Tuning a minibinder against a bacterial glycosyl transferase domain

Our target is a bacterial glycosyl transferase family 28 C-terminal domain-containing protein.

Target sequence: MIFVTVGNHYQGFDRLLKKVDEIAPRLTDDIVVQKGYSEYCPQHTRYFDFVPMDEAVEFIKKSNLVISHAGIGTIILCKEHGKPLIIFPRRKKFGEHGTDHQMEIAKALEDRKEAHIHVIYEETRLEEKIKEILKDKGRYVSLGNEGRSNLIGIIKTFIEK

Starting binder, 92 residues: SMERKARKFRILFWEIIADLNFGGLKQTIQAARDYGFTDEQIAKIFVEALAEEQEHYTKEQLLDILKELGRALGKDPDEVAKAQYKELEKYR

Every structure and effect here comes from a computer's prediction of the interface, and none is measured.

We begin with I11E and D19E, which may make the binder far less potent than the parent sequence, our best design so far. On the first helix, I11 rests against the target's H101 and F158; glutamate gives that up and puts a negative charge near the target's E104. E19 keeps its hydrogen bonds to the target's N8, so position 11 is the likelier, though unproven, culprit.

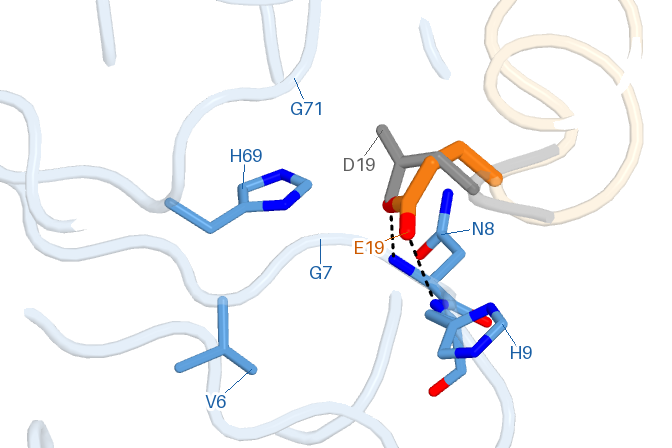
D19E beside the target's G7, N8, H9 and H69, with the old side chain gray, the new one orange and target residues blue. Here and below, any dashes link polar atoms that lie close in one sampled model; the text goes by what most predictions agree on, which may be fewer bonds.

Round two brings L12K, F22L, A31R and H56N, and the predicted outcome is a steep decline. No reliable pose emerges. In the parent, L12 lies against the target's I72, I105 and F158, and A31 against its I155, so long charged side chains probably suit neither spot. The hydrogen bond from H56 to the target's Y10 is also at risk.

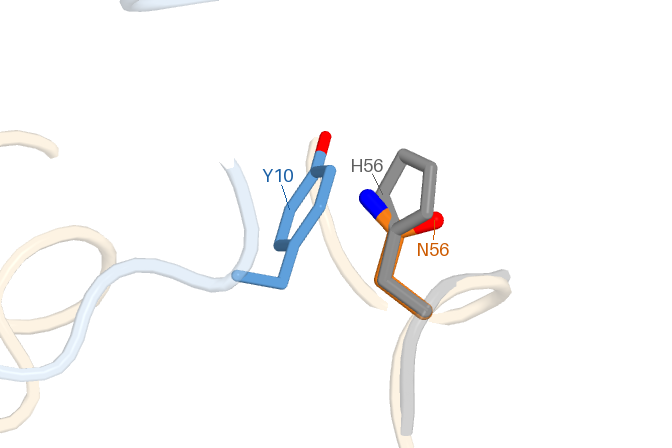
H56N near the target's Y10, with the variant laid onto the earlier pose.

With I16V, A31G, Y35Q and E53L, the target is predicted to be engaged far worse. Again the placement is uncertain. Trimming I16, A31 and Y35 plausibly removes nonpolar surface that covers the target's I72, I155 and I159.

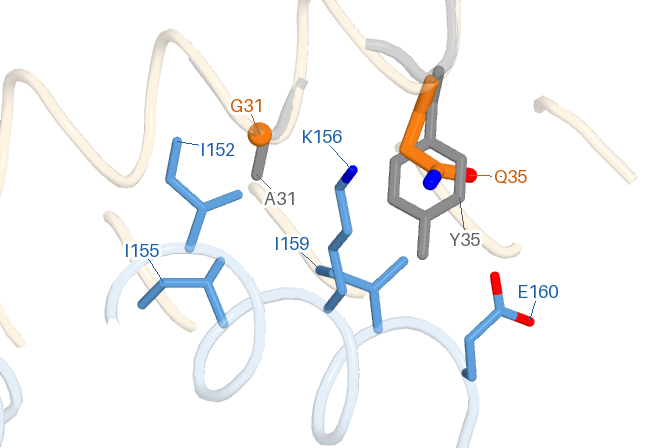
Y35Q and A31G, laid onto the earlier pose, near the target's I155, K156, I159 and E160.

K8G and A18G may leave the binder less potent. G18 makes backbone hydrogen bonds with the target's N8 and H9, but G8 nearly loses the hold lysine had on the target's F158 and I159. Glycines may also loosen this first helix.

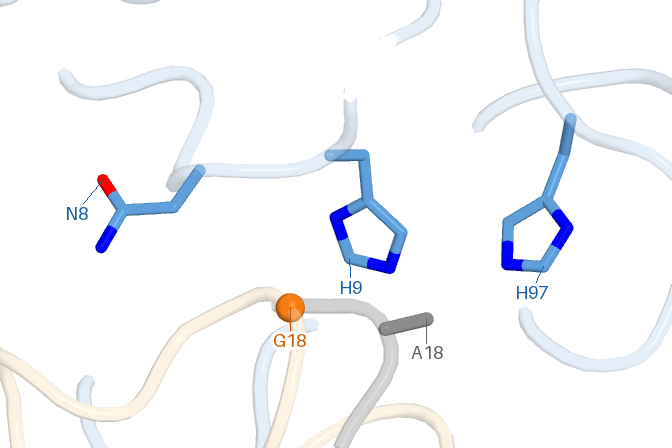
A18G beside the target's N8, H9 and H97.

In round five, E15Y and N21D bring a large predicted decline. E15 hydrogen bonds to the target's Q102 and I72 backbone; tyrosine bonds to the target's E104 instead. In the loop, D21 gains backbone partners in the target's G73 and T74 but leaves its M53. The new bonds apparently do not repay the losses.

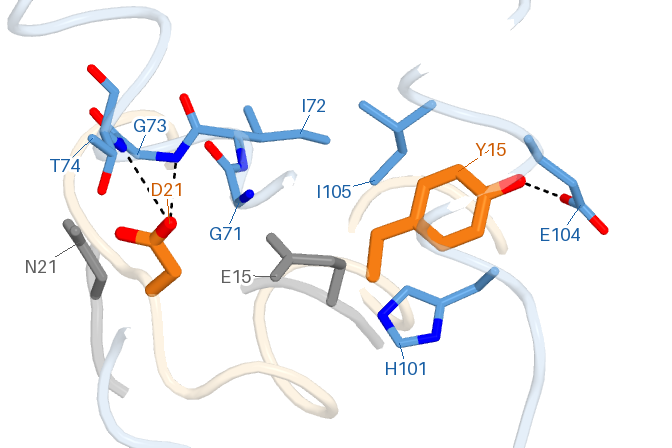
E15Y and N21D among the target's G73, T74, H101, E104 and I105.

With G23S and T28V, the target is predicted to be engaged better. Both positions previously only grazed it. Now S23, in the loop, settles against the target's G73 and L77, while V28, on the second helix, offers a nonpolar side chain to its I155. The binder's E15 also gains bonds to the target's H9 and H97, while losing the one to I72. Either change could be responsible, and both enter the parent sequence.

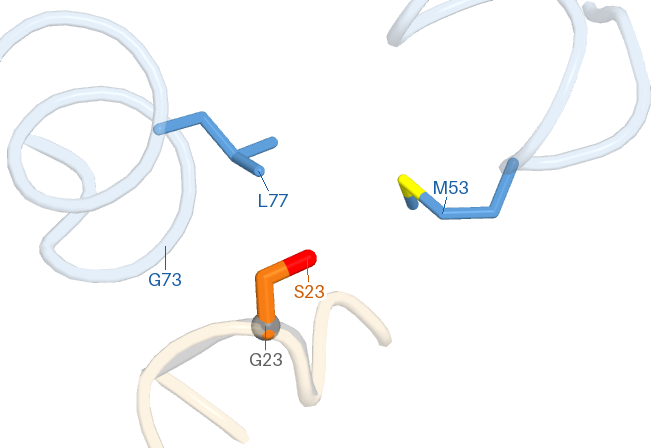
G23S beside the target's M53, G73 and L77.

W14R, K44Q, I45M and Q54M may make the binder more potent. Tryptophan lay against the target's T99 and H101, which arginine only brushes, and the other three, on the third helix, make no lasting contact before or after. The binder's Q27 gains the target's L151, but the contacts do not really explain the result. We carry all four forward.

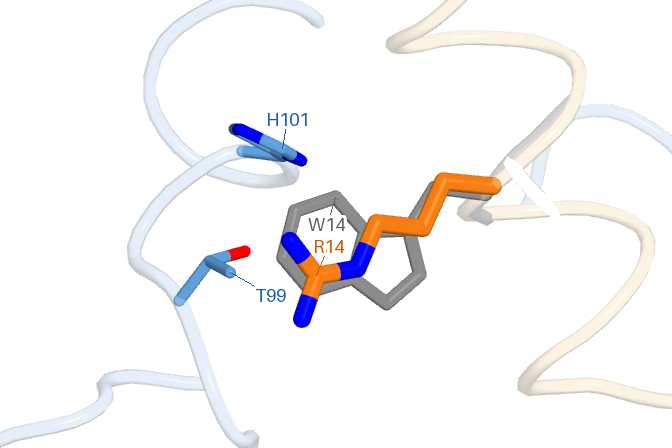
W14R beside the target's T99 and H101.

Round eight makes L12F and A18T, and predicted binding declines. Phenylalanine reaches beyond the target's I105 and F158 to its I72, I155 and I159, and T18 meets its H9. However, the binder's I16 loses the target's I72, and its R7 loses a salt bridge to E104. Perhaps the added bulk displaces the helix.

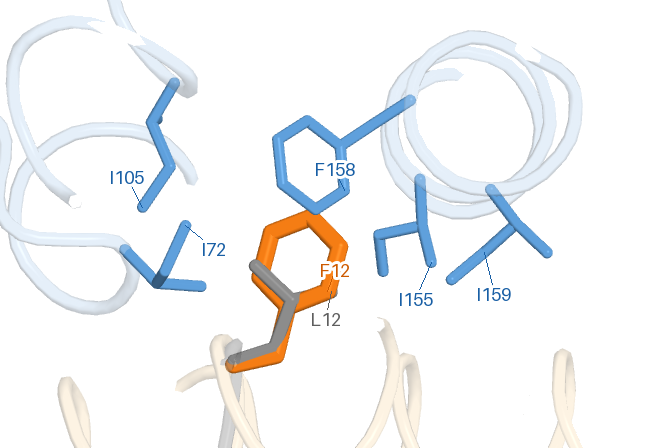
L12F among the target's I72, I105, I155, F158 and I159.

With I16L, D19R, Q27L and A31L, modelled engagement is far worse. The three leucines keep their predecessors' partners. R19 reverses a charge and reaches the target's T5 and T74, abandoning the bond to its N8 backbone, while the binder's E15 loses the target's H97. Disturbing that polar network is a plausible cause.

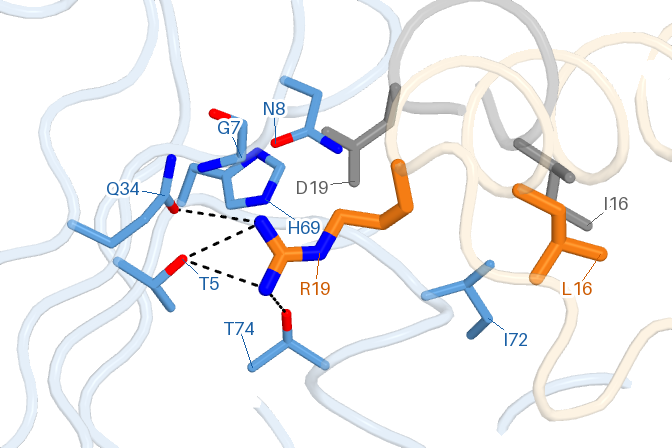
D19R and I16L near the target's T5, N8, I72 and T74.

K8Y and E15Y may render the binder far less potent. Y8 still covers the target's F158 and I159 but cannot keep lysine's salt bridge to its E104. Y15 forfeits the bonds to the target's H9, H97 and Q102. The binder shifts, and its I11 leaves the target's H101 and F158.

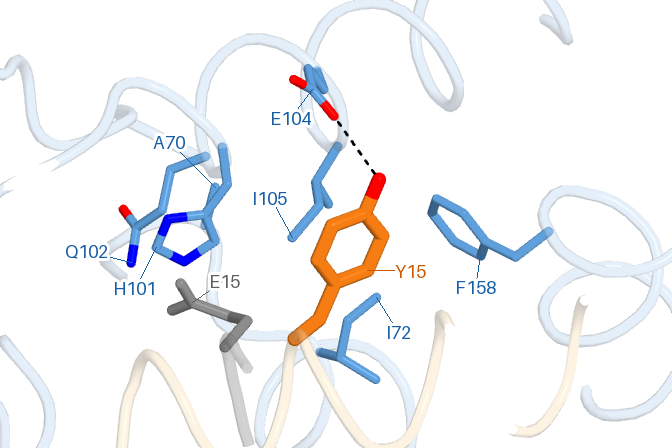
E15Y among the target's I72, H101, Q102, E104, I105 and F158.

Round eleven tries L62Q and R92Q, with essentially no difference in predicted binding. These positions, on the fourth helix and at the chain's end, stay clear of the target with either residue. We keep the parent.

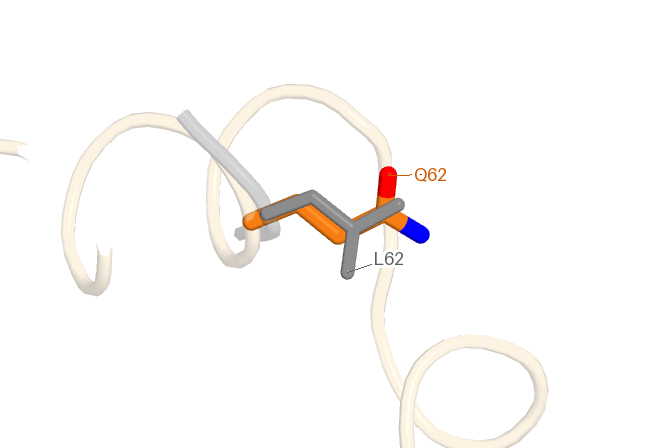
L62Q, with no target residue close enough to draw.

With I11E, A18K, D19G and H56R, the target is predicted to be engaged far worse. E11 loses the target's H101 and F158, G19 its bonds to N8, and R56 its hold on Y10, while K18 merely skims N8. Several anchors go at once, so we cannot apportion blame.

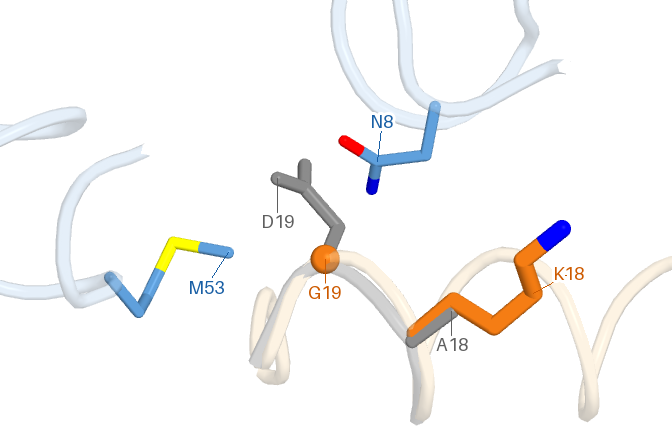
D19G and A18K near the target's N8 and M53, with the old binder laid onto the new pose.

L20K and Y35Q may lower the binder's potency. K20 gains a bond to the target's N8 backbone. But Y35 lay across the target's K156, I159 and E160, hydrogen bonding to E160, and glutamine scarcely reaches that surface. The binder's neighboring D34 also loses its salt bridge to K156, suggesting that the ring steadies this end of the second helix.

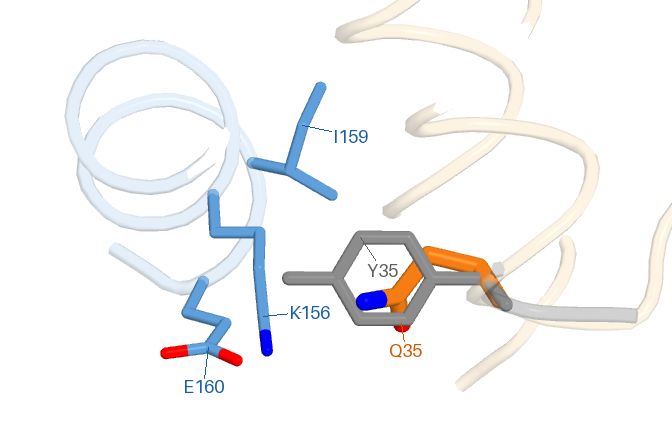
Y35Q beside the target's K156, I159 and E160.

Round fourteen combines R4N, R14Q, E15R and D19L, and predicted binding falls sharply. There is no dependable pose to inspect. I suspect the loss of both acids, E15 and D19, which bond to the target's N8, H9, H97 and Q102 in the parent.

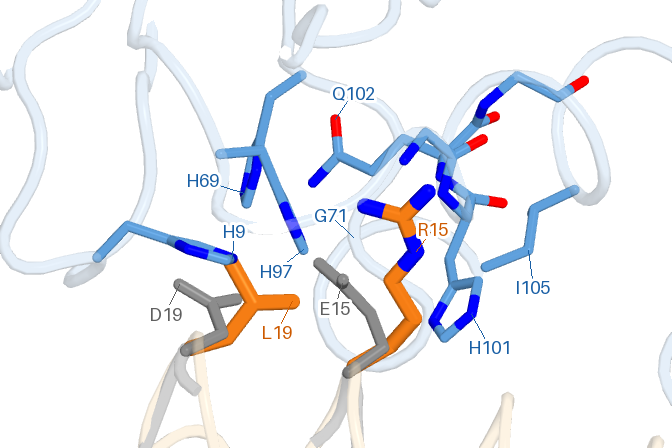
E15R and D19L, laid onto the earlier pose, near the target's H9, H69, H97 and Q102.

With R4F, R7I, E15Y and D19S, modelled engagement is far worse. F4 loses arginine's bonds to the backbone of the target's I159 and K161, and I7 loses the bridge to its E104. The binder moves, leaving Y15 and S19 against the target's M53, away from their former polar partners.

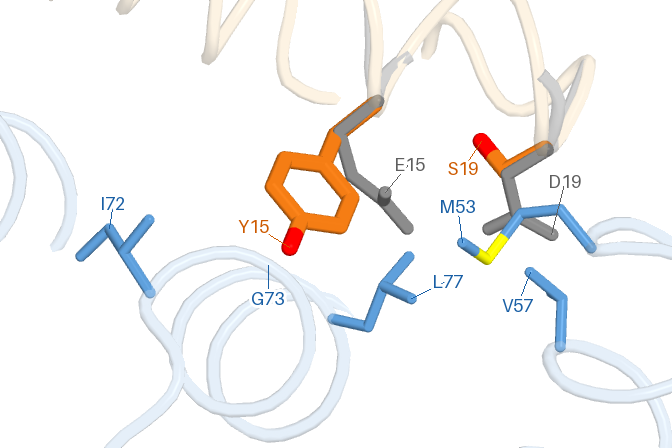
E15Y and D19S near the target's M53 and G73, with the old binder laid onto the new pose.

R4H, R7E, I11V and Y35L may make the binder less potent. V11 and L35 preserve most of the nonpolar contact, but L35 cannot bond to the target's E160, position 4 keeps only its bond to the target's K161, and E7 loses the bridge to its E104. These polar losses may add up.

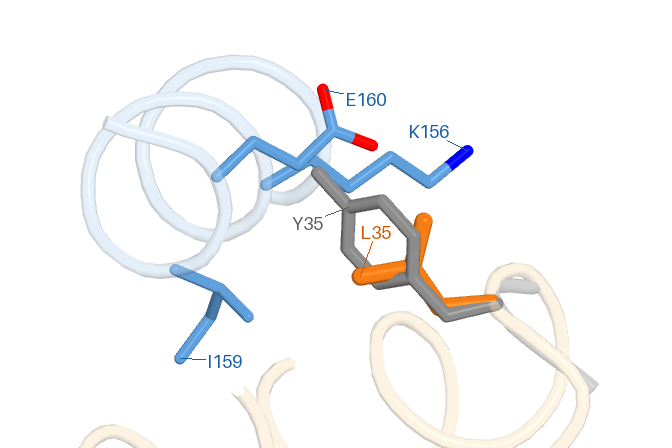
Y35L beside the target's K156, I159 and E160.

Round seventeen makes R7T and Q30L, and predicted binding stays about the same. L30 touches the target's I152 just as glutamine did. T7 drops the salt bridge to the target's E104, so that bridge appears dispensable, unless leucine compensates. The parent stays.

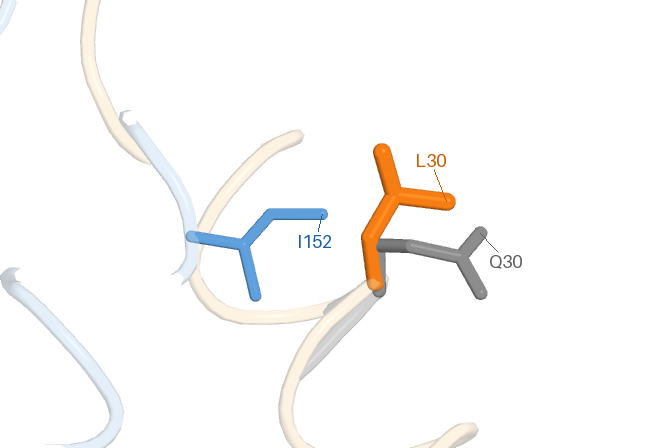
Q30L beside the target's I152.

The best design overall is therefore the one from round seven, carrying W14R, G23S, T28V, K44Q, I45M and Q54M. It is predicted to bind better than the start, with a confidently modelled interface.

Final binder: SMERKARKFRILFREIIADLNFSGLKQVIQAARDYGFTDEQIAQMFVEALAEEMEHYTKEQLLDILKELGRALGKDPDEVAKAQYKELEKYR

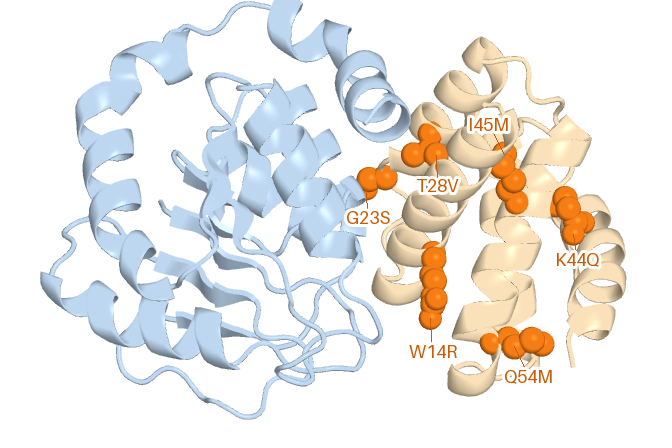
The final complex, with the target pale blue, the binder pale orange and side chains that differ from the start as orange spheres.

So what does this target want? Since changes always came in groups, each preference is an inference. The predictions favor moderately sized nonpolar residues on the binder's first helix, I11, L12 and I16, against the target's I72, H101, I105 and F158. They favor the acids E15 and D19 facing the target's N8, H9, H97 and Q102; every variant replacing either fared far worse, even with glutamate at 19.

Around that core, they favor small, close-fitting residues, with S23 at the target's G73 and L77 and with V28 and A31 at its I155. Y35 supplies both a ring and a hydroxyl at the target's K156, I159 and E160. The binder's K8, spanning the target's E104 and F158, and its H56, at the target's Y10, also look worth keeping, while positions 7, 30, 62 and 92 seem tolerant.

The predictions discourage charges at binder positions 11 and 12, glycines in the first helix, and extra bulk at 12, 15 or 31, even where a larger side chain touches more of the target.